Editing a helical minibinder against a plant glutathione S-transferase

A tryptophan is the landmark of this site on a glutathione S-transferase from Crotonoideae. Phenylalanines keep it company on a largely hydrophobic, helical surface with charged residues around the rim. The starting binder has 66 residues and lays two helices across that surface.

Target sequence: MQLFELGRKIWATKGEEQEAAKQGFIESLKLLEGELGEKPFFGGENLGYVDVALVPFYSWFYAYEVCGNFSIEAECPKLIEWAKRCLAKESVFNSLPDHKKVYGFMLELKKRFGIE

Starting binder: DDDDDDDGAEDFLKSLPEAAKRFYDMLEDIFVDDDDDDDDDEEAREIALQLFRAFLALLKEVEEAQ

Backbone model:
């Protein structure tokens, strides 16, 4: 819940709240990088439940980077390499929406909830 | 001084699958009851569905590999 809520605050808030959410989001991703360690996936040699949780969430990263004006790859390069490994799997590659479409989805949420 | 040896990272990781399910389900829920005729709403609903279905498909794959 906290990771996904921090992501929401990056696009849904501004100023100090947005900046705090961005920093907490980056810290959470760095914890995930530590847990990944030298493993190809969080489940080890194969996808596990943490991978399942995070793979569709990767589709949001572009929206967060645009709204928060930062680079997740610069902060968490191992996590981006993990995402690329997941995308190389056929079941993942064919399942996820394009990053720019998720950005458009975020803009529609802003419109629906009256967020500037 | 009565600190547990468990760190918060373990609790964080254990909570992720359920938190993710709630997140993806909530996104889908936002657009289900809406009769808005805006074309952007239709695409938004499809994206929400795609994210949730991707989560469920990956969950099934992981469960079948066990």
């Amino acid at each position: 819940m906290q990771l996904f809520e921090l992501g929401r605050k990056i696009w849904a808030t501004k100023g100090e709240e947005q900046e705090a959410a961005k920093q907490g989001f980056i810290e959470s991703l760095k914890l995930l990088e530590g847990e990944l360690g030298e493993k190809p996936f969080f489940g080890g040699e194969n996808l596990g439940y943490v991978d399942v949780a995070l793979v569709p969430f990767y589709s949001w990263f572009y929206a967060y980077e645009v709204c928060g004006n930062f680079s997740i790859e610069a902060e968490c390069p191992k996590l981006i390499e993990w995402a690329k490994r997941c995308l190389a799997k056929e079941s993942v590659f064919n399942s996820l929406p394009d990053h720019k479409k998720v950005y458009g989805f975020m803009l529609e949420l802003k419109k629906r909830f009256g967020i500037e | 001084d009565d600190d547990d040896d468990d760190d918060g990272a373990e609790d964080f990781l254990k909570s992720l699958p359920e938190a993710a399910k709630r997140f993806y389900d909530m996104l889908e829920d936002i657009f289900v009851d809406d009769d808005d005729d805006d074309d952007d709403d239709e695409e938004a609903r499809e994206i929400a569905l795609q994210l949730f279905r991707a989560f469920l498909a990956l969950l099934k794959e992981v469960e079948e590999a066990q």

Every structure and outcome here is a computed view of the interface, with nothing measured in a lab. Each design is made from the best design so far and compared with it, beginning with the starting binder. Edited residues always belong to the binder, and the residues they touch belong to the target.

We begin with A9L and A19R in the first helix, where Ala9 grazes the target's Leu31 and Ala19 rests on Met1 and Phe4. Carrying these edits, the binder is predicted to be much weaker. No reliable bound structure emerges, so there are no new contacts to explain the loss, and the starting binder stays.

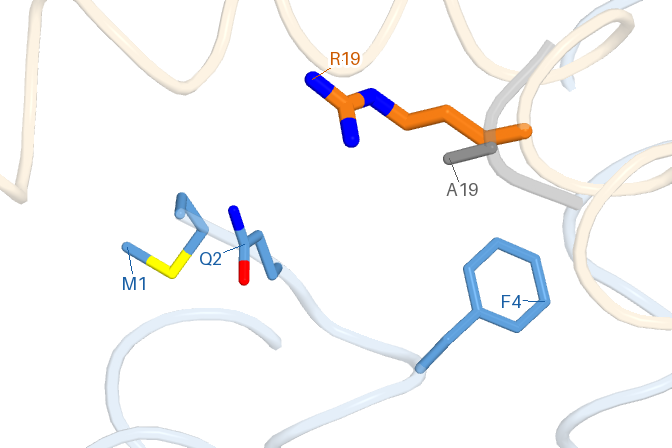
A19R beside the target's Met1, Gln2 and Phe4, with the old side chain gray, the new one orange and target residues blue. In every panel, a dashed line is a polar contact in that particular model; only those that persist from model to model count as bonds in the text.

The next design has F12Y, I47V and A57R. Phe12 lies against Leu3, Ser28 and Leu32, Ile47 against Pro97, Lys101 and Phe105, and Ala57 has no steady partner. If you make these edits, predicted binding goes up. Tyr12 meets Leu31 and Leu32, Val47 fits against Lys101, Val102 and Phe105, and Arg57 brushes Ser91 and Ser95. Both helices may seat better, though no single edit can take the credit. All three are carried forward.

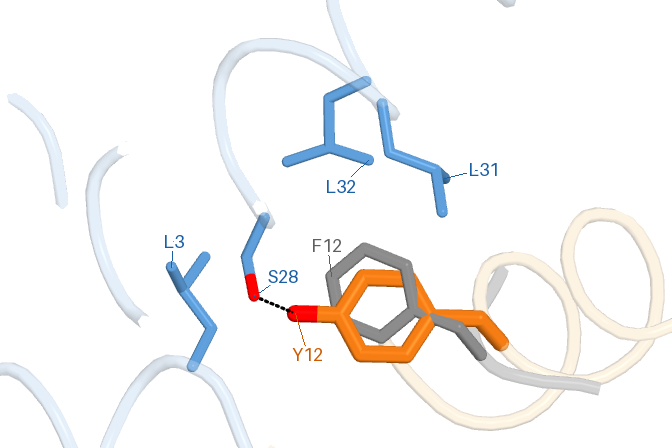
F12Y with the target's Leu3, Ser28, Leu31 and Leu32.

Now try D1S and A48G. Asp1 makes no lasting contact, while Ala48 sits on Phe105. In this variant, the modelled bond with the target is stronger. Ser1 remains free and Gly48 only skims Phe105, but the binder's Asp40 gains a salt bridge to Lys111 and its Ile30 a backbone hydrogen bond to Arg112. Removing a methyl group may let the binder settle toward that basic rim. Both edits are kept.

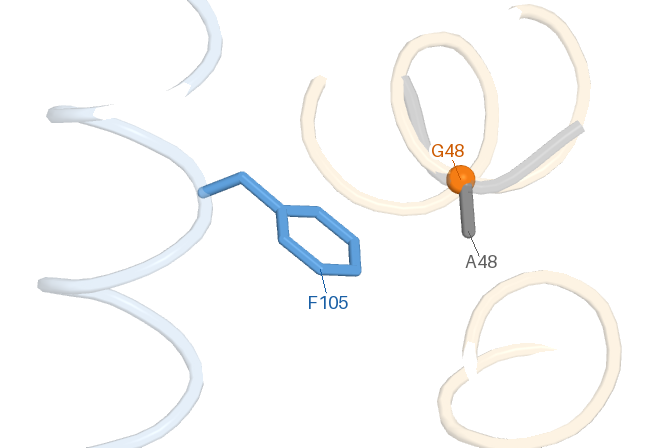
A48G next to the target's Phe105.

D4G, E10R and I30V follow. Asp4 and Glu10 lack steady partners, and Ile30 touches Leu109 and bonds to Arg112 through its backbone. The predicted outcome is a wash. Gly4 stays free, Arg10 grazes Glu35, and Val30 keeps the old contacts while adding Phe113. Valine, another branched hydrophobe, seems to do the same job as isoleucine. The edits are not kept.

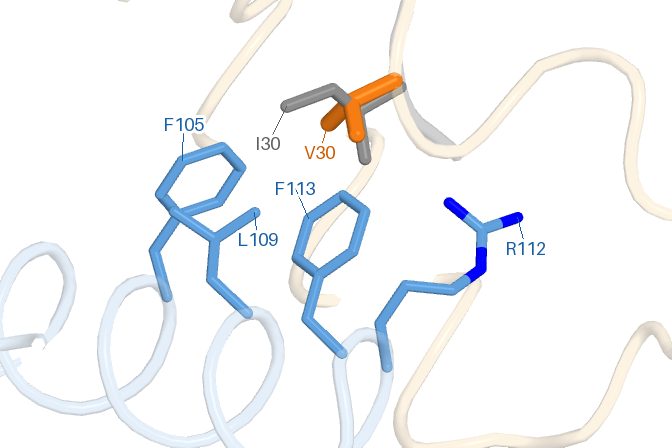
I30V with the target's Phe105, Leu109, Arg112 and Phe113.

Consider Y12F, F23L and A54V. Tyr12 by now hydrogen-bonds to Ser28 and the Leu3 backbone, Phe23 nestles among Phe4, Phe57 and Trp60, and Ala54 meets Ser95. With these edits, the binder is probably far weaker, and its placement becomes uncertain. The starting binder docked with Phe12, so the missing hydroxyl is unlikely to be the whole story. Losing the ring at 23 or crowding position 54 may contribute.

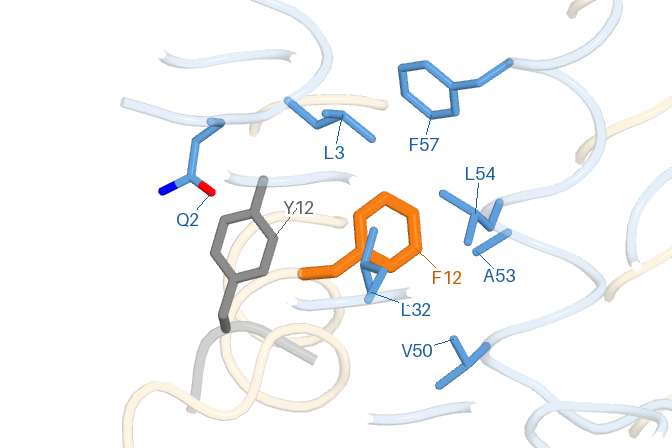
Y12F with target residues including Leu3, Leu32, Leu54 and Phe57.

Another design combines A9L, E10R and D41T. Ala9 touches Leu31 and Glu35, Glu10 is free, and Asp41 sits near the like charge of Glu108. Make these edits and computed binding drops sharply. There is no dependable complex to inspect, and the old contacts offer no explanation, since removing a repulsion would ordinarily help.

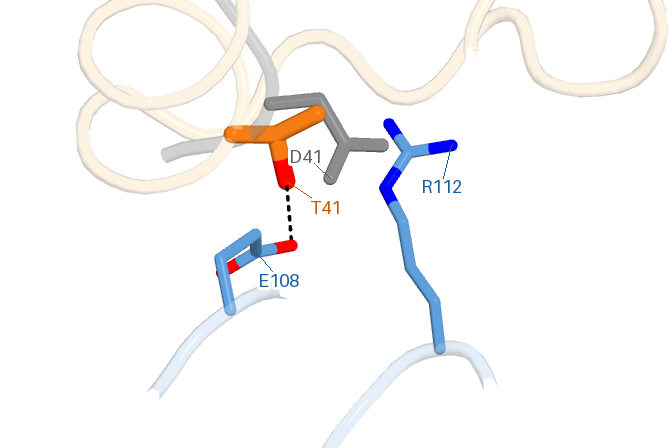
D41T near the target's Glu108 and Arg112.

Next come Q50A and Q66F. Gln50 hydrogen-bonds to the backbone of Ser95 and Leu96 and leans on Pro97, while Gln66 just reaches Tyr49. This variant's bond with the target is predicted to be weaker. Ala50 keeps only Pro97, and Phe66 lies against Tyr49. The added aromatic contact at the binder's tip apparently cannot repay the lost hydrogen bonds, so the edits are dropped.

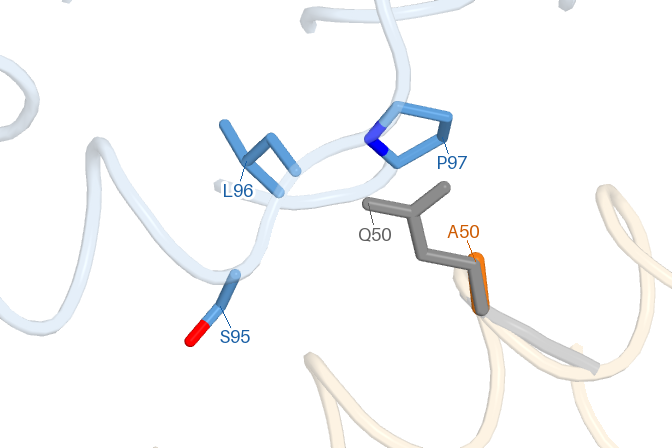
Q50A with the target's Ser95, Leu96 and Pro97.

Take L16M, A19V and V47I. Leu16 touches Leu54, Ala19 touches Phe4, and Val47 contacts Lys101, Val102 and Phe105. The computed outcome is a large loss, with no settled binding arrangement. All three replacements are hydrophobic, so shape is a likelier problem than polarity, although the starting binder accommodated Ile47.

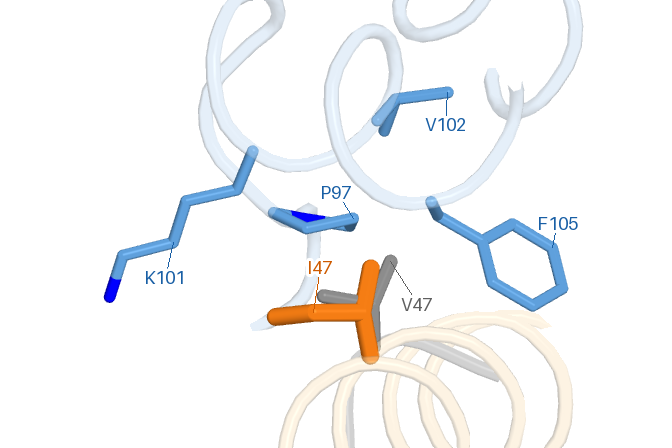
V47I among the target's Pro97, Lys101, Val102 and Phe105.

The following design has Y12H, V47Y and L59E. Tyr12 bonds to Leu3 and Ser28 and lies against Leu31 and Leu32, Val47 sits by Val102 and Phe105, and Leu59 covers Tyr49 and Val52. So edited, the binder is expected to be much weaker, and it cannot be placed reliably. A charge against a hydrophobic patch at 59 is one plausible cost, and a large ring at 47 is another.

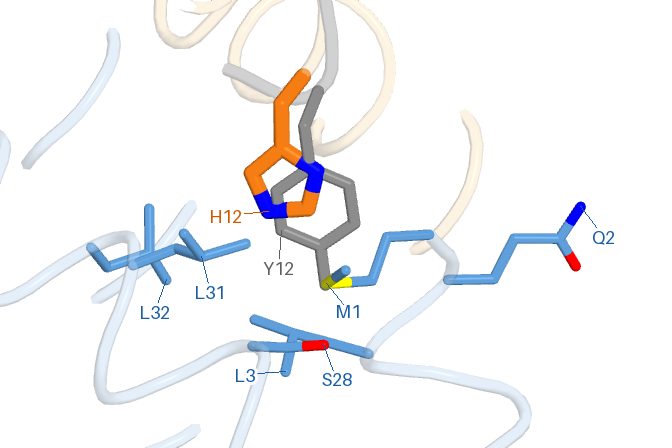
Y12H with target residues including Leu3, Ser28, Leu31 and Leu32.

Now make A20P, F31Y and E43K. Ala20 tucks against Phe4 and Ala53, Phe31 against Phe105, Glu108, Leu109 and Arg112, and Glu43 has no regular contact. Predicted binding falls steeply, leaving no clear docked structure. Proline lacks the backbone NH that a helix needs and may distort the first helix, though it is not tested alone.

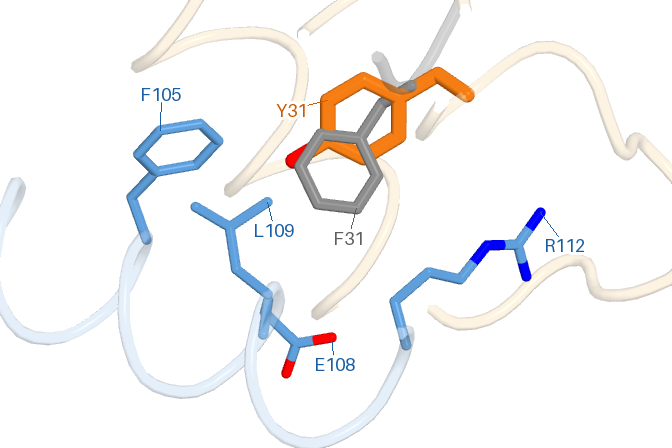
F31Y with the target's Phe105, Glu108, Leu109 and Arg112.

D4G and A9L now appear as a pair, with Asp4 free and Ala9 against Leu31 and Glu35. In this variant, the modelled bond is about as strong as in the best design so far. Gly4 touches nothing steadily, and Leu9 only brushes alanine's old partners. Leucine can evidently be accommodated here, but its bulk buys no better packing, and the pair is set aside.

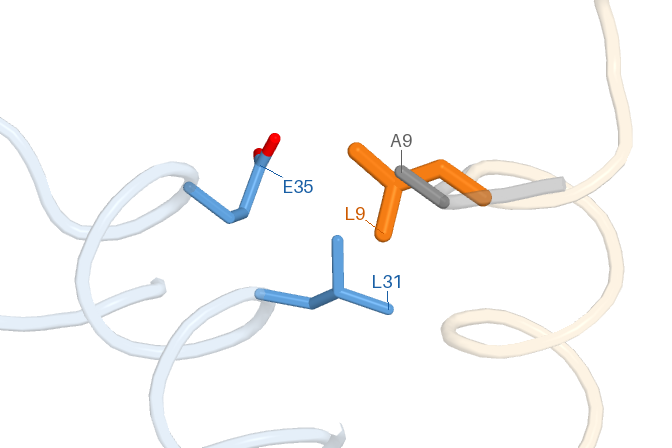
A9L beside the target's Leu31 and Glu35.

L59V, E61R and V62F alter the end of the second helix. Leu59 covers Tyr49 and Val52, Glu61 hydrogen-bonds to Ser91, and Val62 fits among Leu47, Gly48, Tyr49 and Val52. The predicted outcome is a heavy loss, and the binder's position is unresolved. A phenyl ring may be too large for valine's niche, and the other edits could disturb the neighboring contacts.

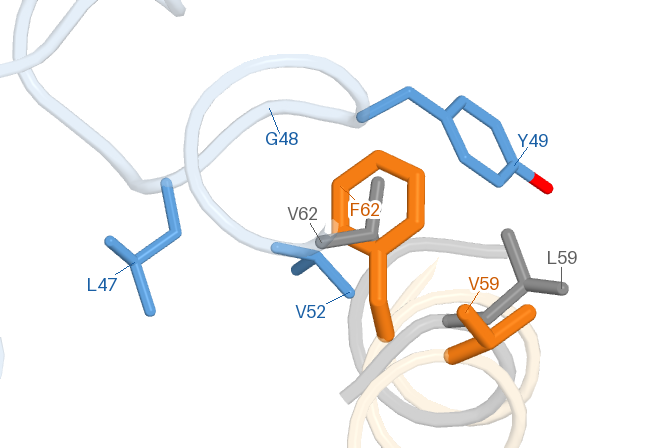
V62F and L59V with the target's Leu47, Gly48, Tyr49 and Val52.

Try Y24W, D40V and R57V. Tyr24 hydrogen-bonds to the backbone of Ala53 and Phe57 and rests on Pro56. Asp40 lies against Glu108 and pairs with Lys111, and Arg57 skims Ser95. Carrying these edits, the binder is probably far weaker. Trp24 contacts Pro56, Phe57 and Trp60 without the hydrogen bonds, and the binder's Phe23 loses Phe57 and Trp60. Val40 merely grazes Arg112, and Val57 still skims Ser95. The indole seems to displace its neighbor, and the lost salt bridge may add to the cost.

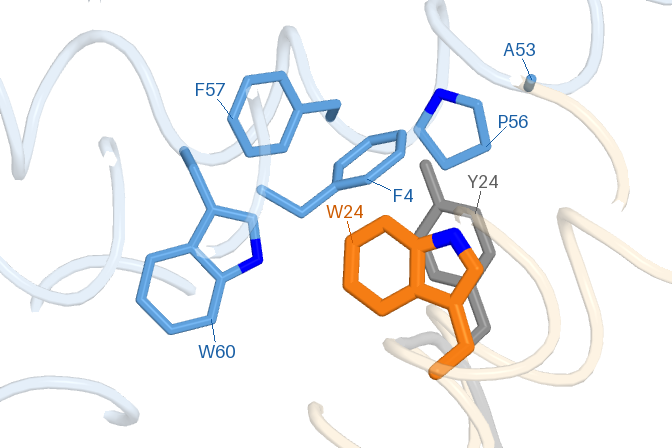
Y24W with the target's Phe4, Ala53, Pro56, Phe57 and Trp60.

L13K, L16W and I30M all fall in the first helix. Leu13 touches Leu32, Glu35, Phe42 and Val50, Leu16 touches Leu54, and Ile30 touches Leu109. If you make them, computed binding goes down a long way, with no trustworthy complex. Lysine brings charge into mostly hydrophobic surroundings and tryptophan needs far more room than leucine, so either could be responsible.

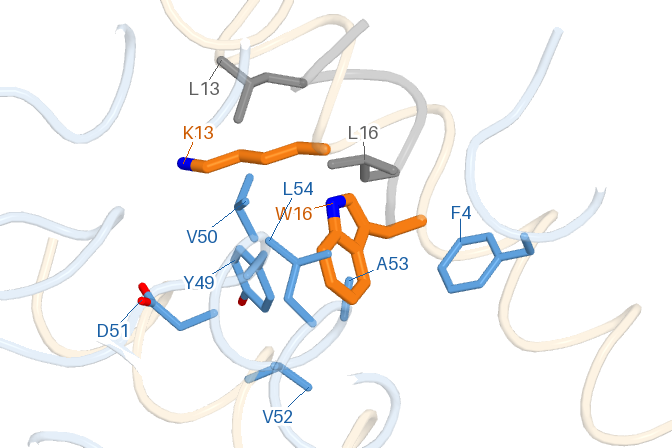
L16W and L13K, laid onto the earlier design's pose, with target residues including Phe4, Val50 and Leu54.

The next combination is A9L, A19R and D41T. Ala9 contacts Leu31 and Glu35, Ala19 contacts Phe4, and Asp41 is close to Glu108. This variant's predicted bond with the target is stronger. Leu9 reaches Met1 and Leu31, Arg19 lies on Phe4, and neutral Thr41 grazes Glu108. The binder's Leu16 also gains Phe4 and Ala53. Better packing and less repulsion may both help. Each edit appeared earlier in a much poorer design, so their effects seem to depend on the surrounding sequence. All three are carried forward.

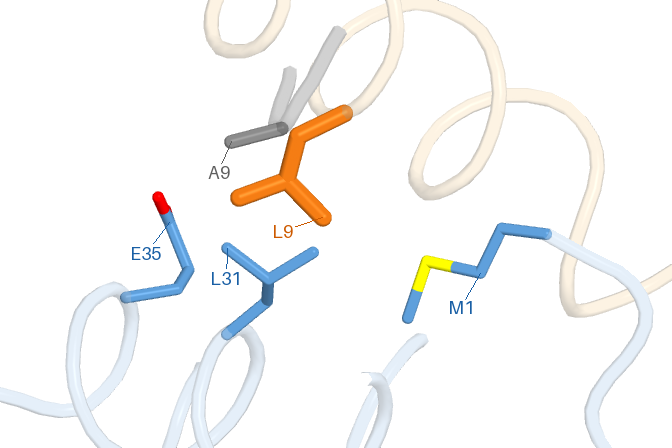
A9L with the target's Met1, Leu31 and Glu35.

Then come F23V and D40E. Phe23 sits among Phe4, Phe57 and Trp60, and Asp40 lies against Glu108. The modelled outcome is a large loss, without a credible bound structure. As with leucine earlier, valine probably cannot fill the space between the target's rings, though neither edit at 23 is isolated.

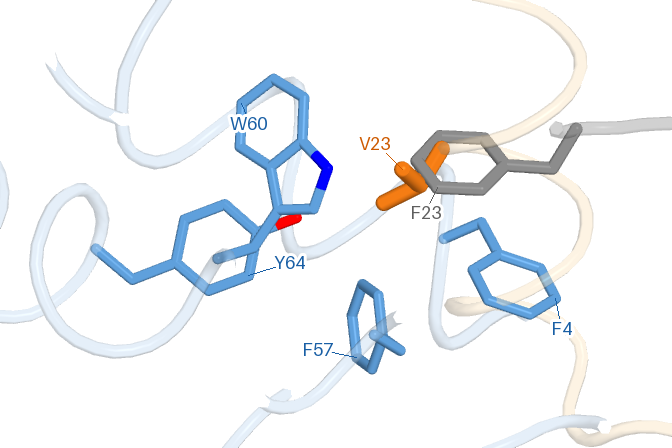
F23V, laid onto the earlier design's pose, with the target's Phe4, Phe57, Trp60 and Tyr64.

Consider D34N and Q66N. Asp34, in the loop between the helices, forms a salt bridge with Arg112, and Gln66 brushes Tyr49. With these edits, the binder is predicted to be much weaker. Neither asparagine holds a steady contact. Asparagine has aspartate's shape without its charge, and since Gln66 contributed little contact, the lost salt bridge is the likelier cause.

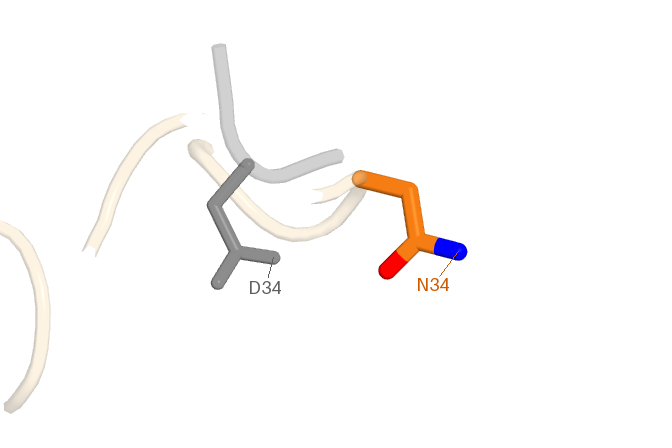
D34N, with the old binder laid onto the new pose and no target residue near enough to draw.

Y24W returns, paired with L59W. Tyr24 bonds to the Ala53 and Phe57 backbone, and Leu59 spans Tyr49 and Val52. Make both edits and predicted binding goes down. Trp24 again trades its hydrogen bonds for packing that includes Trp60, and the binder's Phe23 again loses Phe57 and Trp60. Trp59 keeps only Tyr49. The repeat suggests that tryptophan at 24 competes with its neighbor for the same rings.

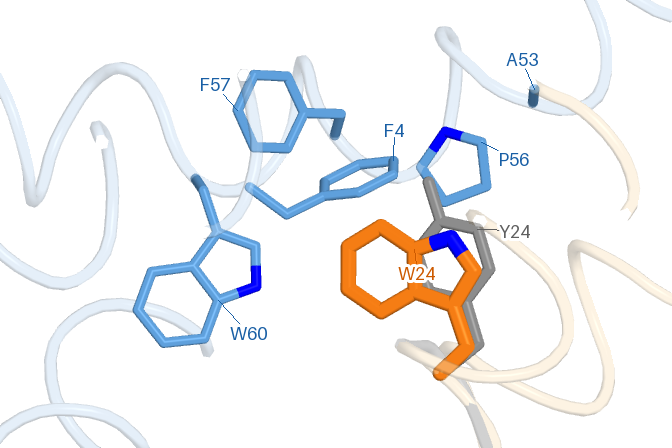
Y24W beside the target's Phe4, Ala53, Pro56, Phe57 and Trp60.

Now take A20S, Y24F and L59I. Ala20 meets Phe4 and Ala53, Tyr24 bonds to the target's backbone, and Leu59 covers Tyr49 and Val52. In this variant, the computed bond is far weaker, and no convincing complex forms. Phenylalanine lacks the hydroxyl, which fits the idea that Tyr24 is a polar anchor, but the other two edits may share the blame.

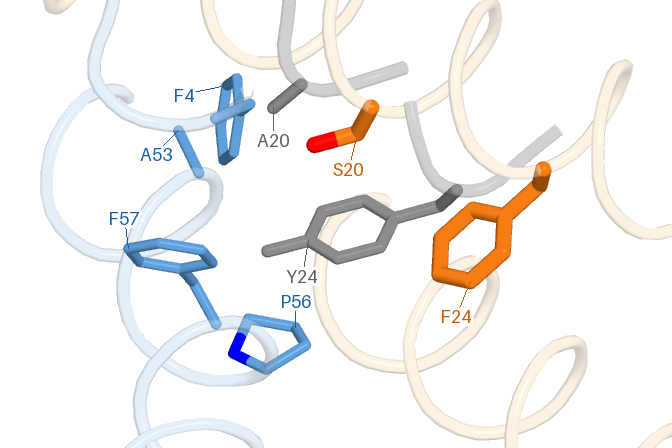
Y24F and A20S, laid onto the earlier design's pose, with the target's Phe4, Ala53, Pro56 and Phe57.

The best design overall carries D1S, A9L, F12Y, A19R, D41T, I47V, A48G and A57R. It is predicted to bind far better than the starting binder, with a confidently modelled interface.

Final binder: SDDDDDDGLEDYLKSLPERAKRFYDMLEDIFVDDDDDDDDTEEAREVGLQLFRAFLRLLKEVEEAQ

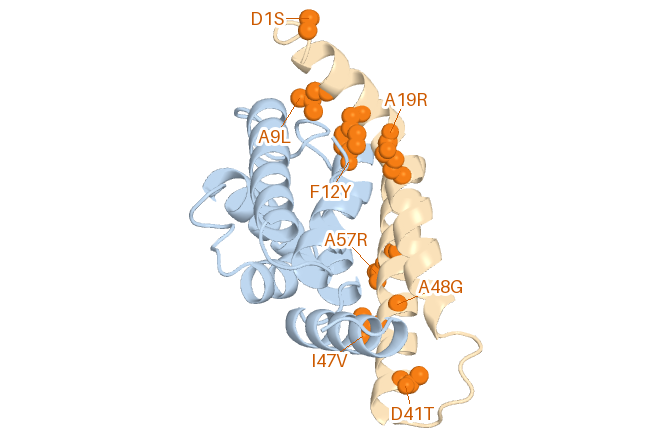
The final complex, with the target pale blue, the binder pale orange and side chains that differ from the start as orange spheres.

The predictions favor a closely fitted hydrophobic core. The binder's Phe23 sits among the target's Phe4, Phe57 and Trp60, and its Phe31 covers Phe105 and Leu109. Leucines at binder positions 13, 16 and 59 lie on hydrophobic patches, while Ala20, Val47, Gly48 and Val62 supply compact shapes. Around this core, the predictions favor specific polar partners: the binder's Tyr12, Tyr24 and Gln50 bonding to the target's backbone, and its Asp34 pairing with Arg112. A neutral residue at 41, near the target's Glu108, also appears suitable.

Because edits came in groups, these preferences are inferences. The predictions argue against shrinking the ring at 23, adding bulk at 16, 24 or 62, putting charge at 13 or 59, placing proline in the first helix, and giving up the backbone hydrogen bonds or the salt bridge to Arg112.